Worked Problems: A Minibinder Against a Nucleotidyltransferase Family Protein

Target, a nucleotidyltransferase family protein from an unclassified Salinisphaera, possibly one domain of it: MIRADYNPYMHALIENNRRAIAELCRRHRVHRLEVFGSLLRDDFDARDSDVDLIVEFEQDAAHSFENYLALKESLEHLFERSVDLIEPRTIRNRRLRHYIEQSKSSVYDAA
Starting binder, a minibinder of 64 residues: MKSPKEEIKEYKEIIRLAVKIVKNFDDPEGMEKAMEELKELAKENGDEYFKFYDEFMEYLKKRM

Folding the sequences together gives this model.
Amino acid sequence: MIRADYNPYMHALIENNRRAIAELCRRHRVHRLEVFGSLLRDDFDARDSDVDLIVEFEQDAAHSFENYLALKESLEHLFERSVDLIEPRTIRNRRLRHYIEQSKSSVYDAA
Amino acid sequence: MKSPKEEIKEYKEIIRLAVKIVKNFDDPEGMEKAMEELKELAKENGDEYFKFYDEFMEYLKKRM
């Protein structure tokens, strides 16, 4: 039985690729990358489920859709599955942003 | 009133459609259909939740 607040498959996926993730984050000017939704995935199917990530770019890289897409595609190549790359800056609803921030775990932090 | 889980699903769908549009520049029929779906979904959710749509539309304008 997998605990609701812990997904060992997602954890292994991140840990096995931590160096590659860090390199991609540096290349794409990511300030912070976090995994999201472990509590929202009670029915997570490790074979087919998307990887939900929260990204905050450095200020000078924000608003570049090209950079956003390149990172998303690189992460999808790395994880061999779809990646949902959520950028909280693009969410105006404060209630939703607060909810997301309470359900995430750190993957990469430039600072 | 929508739950946060439902709102996140809608956010993901907006992203999925935007990516589909960009990846299918070579398929005008598929791109046009995806664009119509994106516009309808963004209209239902507007700027309240998904500033992403506005930024994506600016990107498309520069590309086109």

The site on the target mixes greasy and charged surface. Phe65, Tyr68, Leu96 and Tyr99 lie on helices, with Phe36 and Ile86 on strands. The acids Asp52, Asp84 and Glu87 sit among them, and a loop carries Arg89 and Arg92. The starting binder meets this surface mainly with helix 1 and helix 4.

Structures here are modelled, and whether a change helps, hurts or leaves binding alone is likewise a computed judgement, not a measurement. Whether any of these designs really binds is unknown. Each mutant is compared with the working design, the best so far.

Problem 1. Does changing isoleucine 8 to aspartate and isoleucine 15 to asparagine strengthen the binding of the binder to the target? Both residues are on the binder's helix 1. Ile8 packs against the target's Phe36, Leu96 and Tyr99; Ile15 packs against its Lys72. Solution. No, binding is predicted to get much weaker, and the working design stays as it is. The mutant has no reliable modelled pose, so its new contacts are unknown. A charged Asp8 probably suits that greasy patch badly, but the two changes cannot be separated.

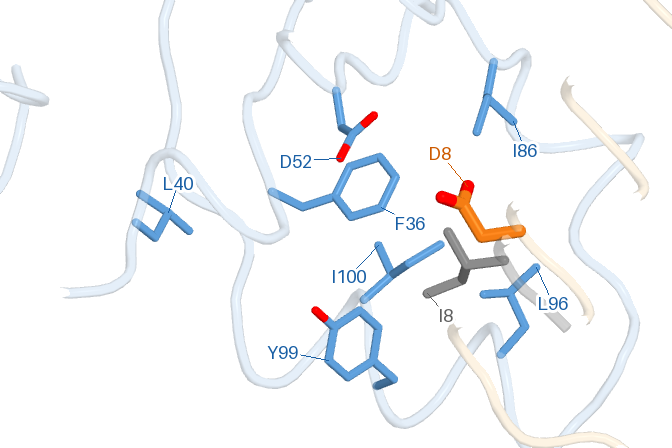
Isoleucine 8 to aspartate, with the old side chain gray, the new one orange and target residues, including Phe36, Leu96 and Tyr99, blue. Each close-up shows one of several predicted models, with close polar atoms joined by dashes; the description keeps to bonds found in a majority of the models.

Problem 2. Would the mutant with lysine 12 to glutamine and aspartate 54 to asparagine outcompete the working design for the target? Lys12, on helix 1, forms salt bridges with the target's Asp52 and Asp84. Asp54, on helix 4, has no steady contact. Solution. No, it would plausibly lose by a wide margin, so neither change is kept. The new contacts cannot be read with confidence. The likely reason is charge: glutamine is neutral and cannot form a salt bridge with either acid.

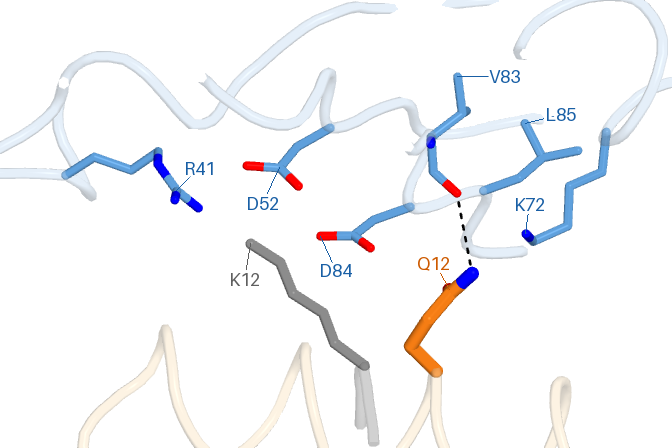
Lysine 12 to glutamine, shown with the target's Asp52, Lys72 and Asp84.

Problem 3. Report the expected binding outcome of tyrosine 11 to aspartate with aspartate 47 to tyrosine, relative to the working design. Tyr11, on helix 1, packs on the target's Ile86 and Ile91, and its side chain hydrogen-bonds to the backbone of Glu87 and to Thr90. Asp47, on helix 3, only brushes Arg92. Solution. Likely impaired, and severely; the working design is unchanged. No dependable pose shows what the new residues touch. Aspartate has no aromatic ring to lay against the two isoleucines, which may be the main loss.

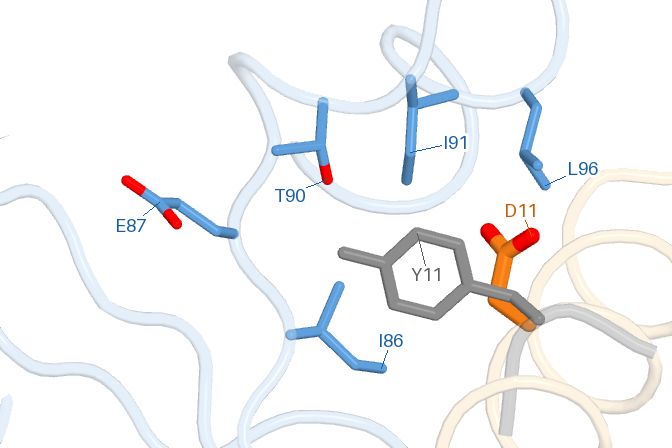
Tyrosine 11 to aspartate, laid onto the earlier design's pose, near the target's Ile86, Glu87, Thr90 and Ile91.

Problem 4. Can you tell me whether proline 4 to methionine, glutamate 7 to alanine and tyrosine 11 to asparagine together improve or worsen binding to the target? All three are on helix 1. Pro4 packs on the target's Tyr99, Glu7 pairs with Arg95 and packs on Leu96, and Tyr11 has the contacts given in Problem 3. Solution. The prediction is that they worsen it, by a large amount, and none is carried forward. The model cannot place the mutant securely. Asparagine, like aspartate, lacks tyrosine's ring, a plausible cause, though any of the three could contribute.

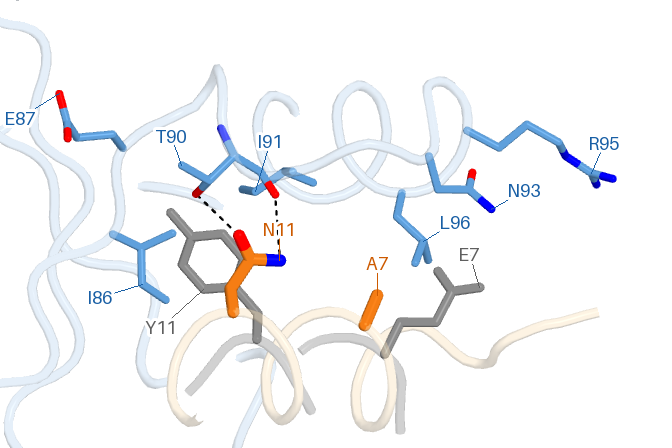
Tyrosine 11 to asparagine and glutamate 7 to alanine, with the target's Ile86, Glu87, Arg95 and Leu96.

Problem 5. Does changing alanine 18 to valine and tyrosine 59 to phenylalanine strengthen the binding of the binder to the target? Ala18, on helix 1, just grazes the target's Phe65. Tyr59, on helix 4, packs on Phe65 and Glu66. Solution. No, binding is expected to weaken, and the working design stands. With no trustworthy pose for the mutant, the contacts do not explain why. Phenylalanine keeps the ring but loses a polar hydroxyl near Glu66, which is one possibility.

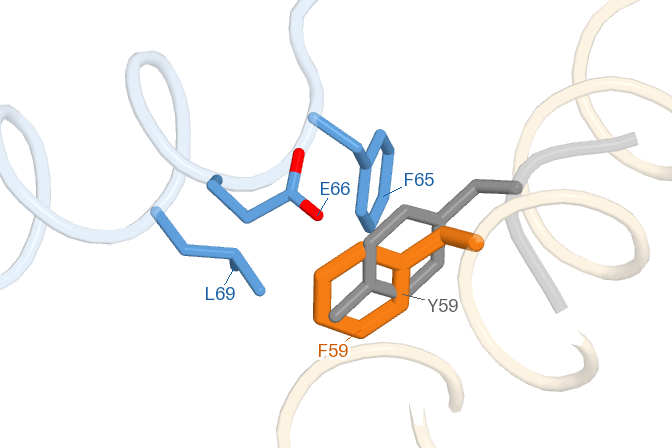
Tyrosine 59 to phenylalanine, beside the target's Phe65, Glu66 and Leu69.

Problem 6. Would the mutant with isoleucine 15 to asparagine and phenylalanine 52 to aspartate outcompete the working design? Ile15 packs on the target's Lys72. Phe52, on helix 4, packs on Phe65, Tyr68 and Thr90. Solution. No, it would plausibly lose, and both original residues stay. The modelled position of the mutant is too uncertain to list contacts. A charged aspartate is probably a poor replacement for a ring facing Phe65 and Tyr68, though asparagine 15 may share the blame.

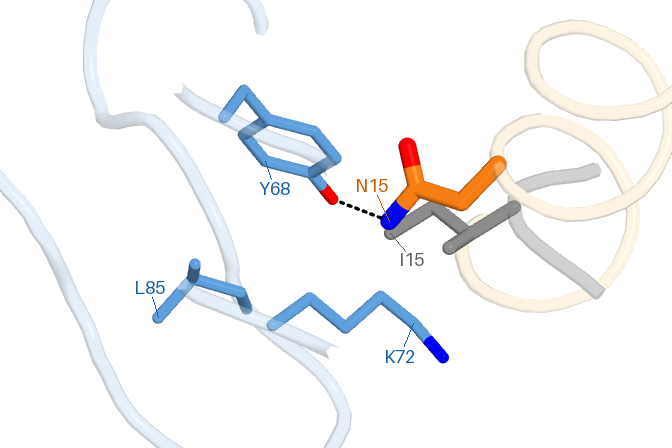
Isoleucine 15 to asparagine, with the target's Tyr68, Lys72 and Leu85.

Problem 7. Report the expected binding outcome of lysine 2 to leucine with glutamate 55 to arginine, relative to the working design. Lys2, in the loop before helix 1, lies at the edge of contact with the target's Arg95. Glu55, on helix 4, hydrogen-bonds to His63 and forms a salt bridge with Arg89. Solution. Likely impaired, so the working design is retained. The mutant's own contacts remain unresolved. Arginine 55 would bring a positive charge to the target's positive Arg89, a likely source of repulsion.

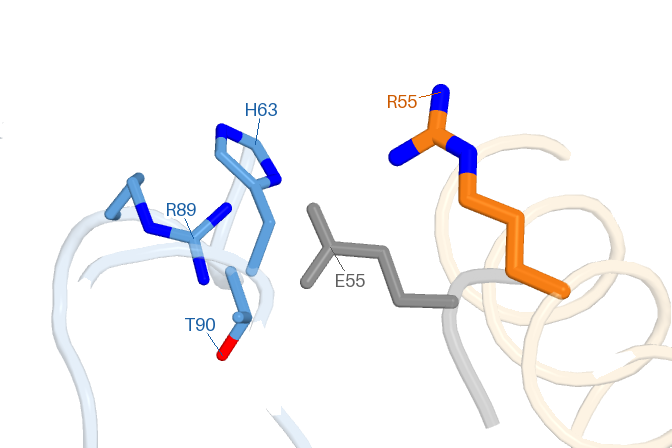
Glutamate 55 to arginine, laid onto the earlier design's pose, with the target's His63, Arg89 and Thr90.

Problem 8. Can you tell me whether tyrosine 49 to phenylalanine and tyrosine 59 to arginine improve or worsen binding to the target? Tyr49, on helix 3, has only marginal contact with the target's Thr90 and Arg92. Tyr59 packs on Phe65 and Glu66. Solution. They are predicted to worsen it, and by a lot; neither is adopted. No firm pose is available. Arginine gives up the aromatic ring that rested on Phe65, which may matter more than any attraction to Glu66.

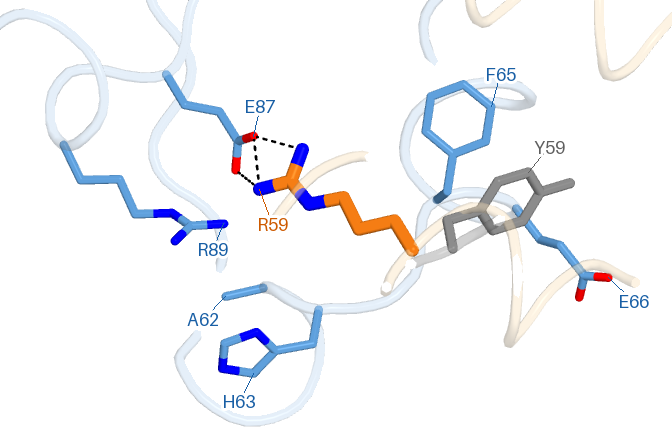
Tyrosine 59 to arginine, near the target's Phe65, Glu66, Glu87 and Arg89.

Problem 9. Does changing isoleucine 15 to tryptophan and glutamate 55 to glutamine strengthen the binding of the binder to the target? Ile15 packs on the target's Lys72; Glu55 bonds with His63 and Arg89, as before. Solution. No, binding is modelled as weaker, and the working design does not move. The new side chains cannot be placed reliably. Glutamine is close to glutamate in size but has no charge to offer Arg89, a probable cost; tryptophan's share is unknown.

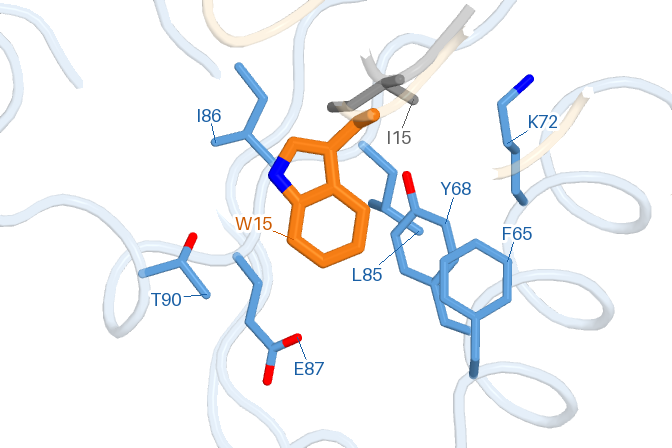
Isoleucine 15 to tryptophan, with the target's Tyr68, Lys72, Glu87 and Thr90.

Problem 10. Would the mutant with proline 4 to arginine and glutamate 55 to serine outcompete the working design? Pro4 packs on the target's Tyr99, and Glu55 holds His63 and Arg89. Solution. No, it would plausibly lose, so both changes are dropped. Again the pose is too unsure to describe. Serine is short and neutral, so it probably cannot replace the salt bridge to Arg89, but arginine 4 came with it and could also be at fault.

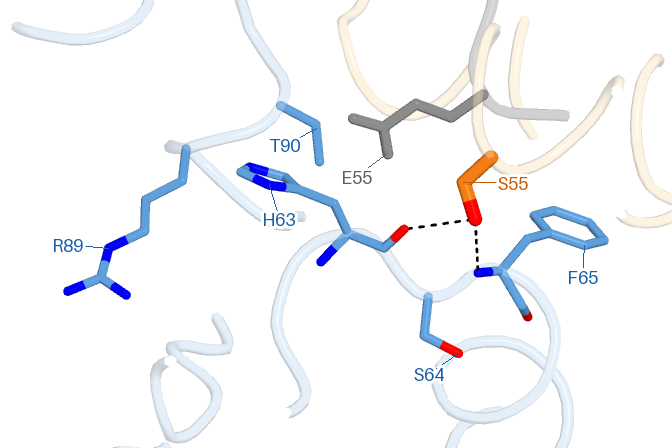
Glutamate 55 to serine, with the target's His63, Phe65, Arg89 and Thr90.

Problem 11. Report the expected binding outcome of glutamate 7 to leucine with isoleucine 15 to arginine, relative to the working design. Glu7 pairs with the target's Arg95 and packs on Leu96; Ile15 packs on Lys72. Solution. Likely improved, so both changes join the working design. Leu7 keeps Leu96 but gives up the salt bridge. Arg15 packs on Tyr68 and forms a salt bridge with Glu87. Nearby, Ala18 and Val22 now pack on Phe65, while Glu55 loses its hydrogen bond to His63. Arginine's charge suits Glu87, a likely part of the gain.

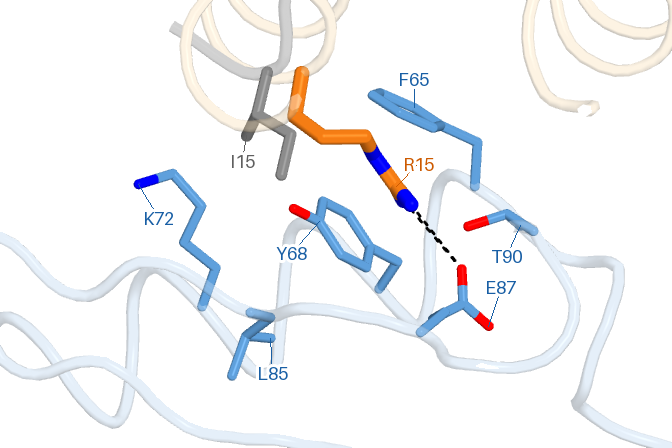
Isoleucine 15 to arginine, with the target's Tyr68, Lys72 and Glu87.

Problem 12. Can you tell me whether glycine 46 to aspartate and aspartate 47 to valine improve or worsen binding to the target? Both are on helix 3. Gly46 has no steady contact, while Asp47 hydrogen-bonds through its backbone to the target's Arg92. Solution. They are predicted to improve it, and the working design now includes both. The backbone bond to Arg92 passes to Asp46, and Val47 stays only loosely near. Ile8 also reaches Ile100, while Lys2 loses a backbone bond to Arg95. This is mostly an exchange of contacts, which does not clearly explain the gain.

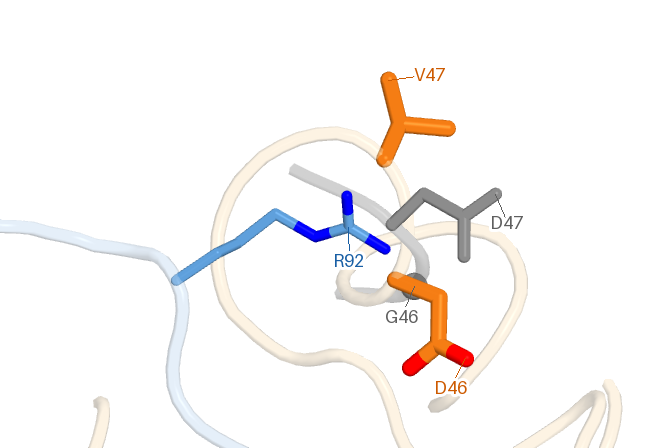
Aspartate 47 to valine and glycine 46 to aspartate, beside the target's Arg92.

Problem 13. Does changing alanine 18 to tryptophan and tyrosine 49 to glutamine strengthen the binding of the binder to the target? Ala18 now packs on the target's Phe65. Tyr49 pairs backbone to backbone with Arg92 and Asn93 and packs on Asn93. Solution. No, binding is expected to weaken, and the working design is kept. Trp18 still packs on Phe65, and Gln49 still bonds with Arg92 and Asn93. However, Ile8 loses Ile100 and Phe56 loses Phe65. Tryptophan's bulk may disturb its surroundings, though glutamine's part is not isolated.

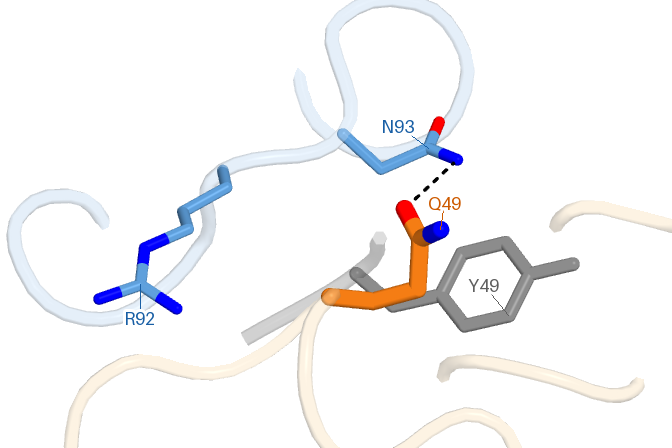
Tyrosine 49 to glutamine, with the target's Arg92 and Asn93.

Problem 14. Would the mutant with lysine 5 to glutamate, isoleucine 8 to phenylalanine and alanine 42 to aspartate outcompete the working design? Lys5, on helix 1, skims the target's Tyr99; Ile8 packs on Phe36, Leu96 and Ile100; Ala42, on helix 2, touches nothing steadily. Solution. No, it would plausibly lose, and nothing is carried forward. Yet Glu5 packs on Tyr99, and Phe8 touches more than Ile8 did, adding Asp52, Ile86 and Tyr99. Tyr49 loses its backbone bond with Arg92. The contacts do not settle the matter; phenylalanine may simply be too large.

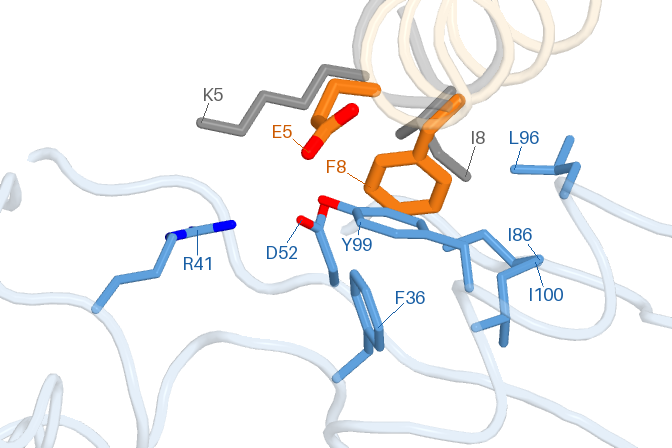
Isoleucine 8 to phenylalanine and lysine 5 to glutamate, with the target's Phe36, Leu96, Tyr99 and Ile100.

Problem 15. Report the expected binding outcome of lysine 23 to arginine, tyrosine 49 to valine and phenylalanine 52 to alanine, relative to the working design. Lys23, on helix 1, packs on the target's Leu69 and pairs with Glu73. Tyr49 bonds through its backbone with Arg92 and Asn93; Phe52 packs on Thr90. Solution. Likely improved, and all three are adopted. Arg23 pairs with both Glu73 and Glu76. Val49 keeps the backbone bond with Arg92, and Ala52 gains one with Thr90. Alanine's small size may allow that closer contact, but the credit is shared.

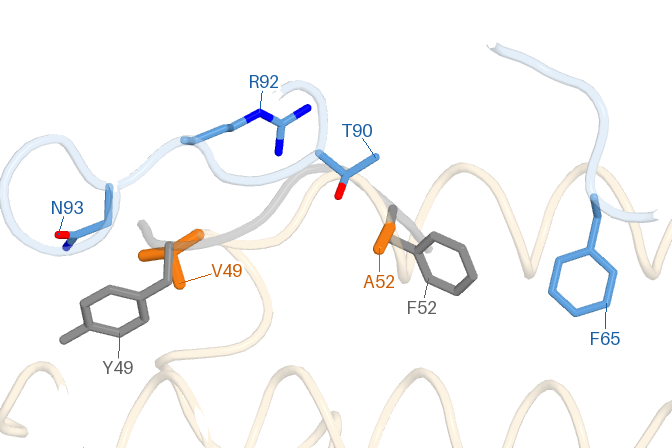
Tyrosine 49 to valine and phenylalanine 52 to alanine, with the target's Thr90, Arg92 and Asn93.

Problem 16. Can you tell me whether proline 4 to aspartate, glutamate 13 to lysine and arginine 23 to lysine improve or worsen binding to the target? Pro4 packs on the target's Tyr99, Glu13 on helix 1 has no steady contact, and Arg23 pairs with Glu73 and Glu76. Solution. Neither; the mutant looks neutral by prediction, and the working design is left alone. Asp4 forms a salt bridge with Arg95 and still packs on Tyr99, Lys13 touches nothing steadily, and Lys23 keeps only Glu73. The charge pair gained at one end may offset the one lost at the other.

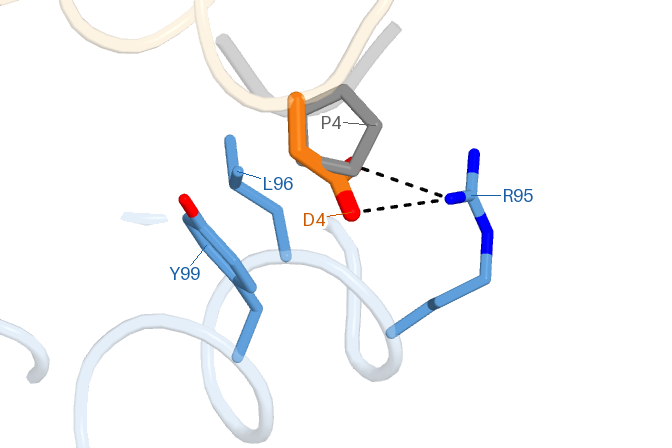
Proline 4 to aspartate, with the target's Arg95, Leu96 and Tyr99.

Problem 17. Does changing isoleucine 8 to phenylalanine and glutamate 48 to glycine strengthen the binding of the binder to the target? Ile8 packs on the target's Phe36, Leu96 and Ile100. Glu48, on helix 3, hydrogen-bonds through its backbone to Arg92. Solution. No, binding is predicted to get much weaker, and the working design stands. Phe8 now touches Phe36, Leu40, Asp52 and Ile86 but loses Leu96 and Ile100, while Gly48 still bonds with Arg92 through its backbone. The larger ring probably fits less well, though glycine may contribute.

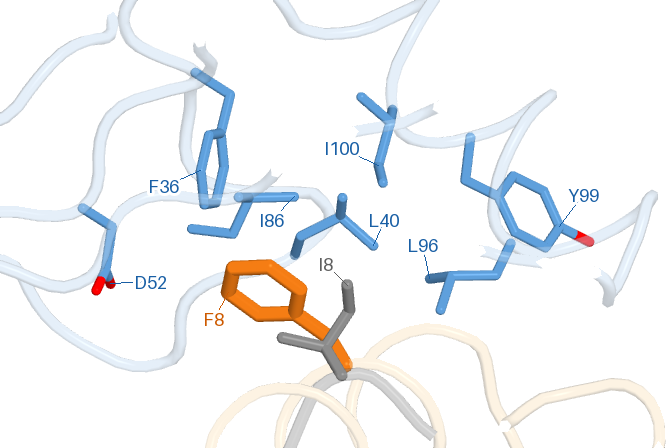
Isoleucine 8 to phenylalanine, with the target's Phe36, Leu40, Leu96 and Ile100.

The best design overall is therefore the one from Problem 15. It carries Leu7, Arg15, Arg23, Asp46, Val47, Val49 and Ala52, and is predicted to bind far better than the start: MKSPKELIKEYKEIRRLAVKIVRNFDDPEGMEKAMEELKELAKENDVEVFKAYDEFMEYLKKRM

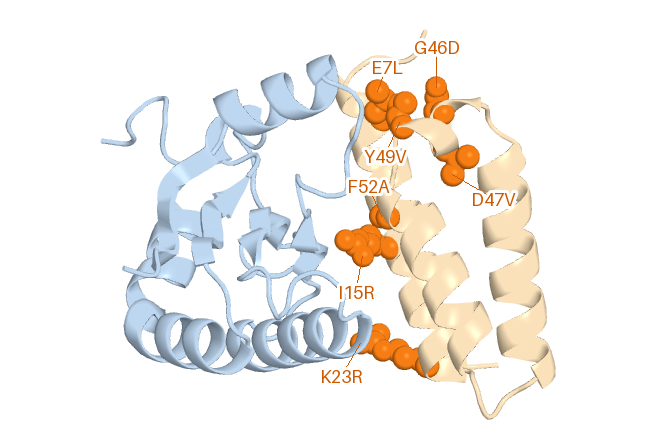
The whole final complex, target pale blue and binder pale orange, with side chains that differ from the start as orange spheres.

What does this target want from a binder? The predictions favor a helix 1 that alternates greasy and charged contacts. Position 8 wants isoleucine against Phe36 and Leu96; aspartate and phenylalanine both appear only in losing mutants. Position 11 wants tyrosine, and position 12 a positive charge for Asp52 and Asp84. Position 7 accepts leucine on Leu96. Position 15 favors arginine, near Glu87, over asparagine or tryptophan. Position 18 seems best kept small, since valine and tryptophan both lost in company. Position 23 wants a positive charge facing Glu73. Position 4 is more tolerant: aspartate looked neutral in its mutant, while methionine and arginine came with losses.

On helix 4, position 55 wants glutamate for Arg89; arginine, glutamine and serine all lost. Position 59 favors tyrosine on Phe65 and Glu66. Position 52 accepts alanine but not, it seems, aspartate. Backbone bonds to Arg92 and Thr90 from positions 48 to 52 complete the modelled interface, and valine at 49 is compatible with them.

The things to avoid are acids in the greasy patch, positive charge facing Arg89, and extra bulk at positions 8 and 18. Nearly every lesson keeps some doubt, because changes were always tried together. More contacts did not always mean better predicted binding, either.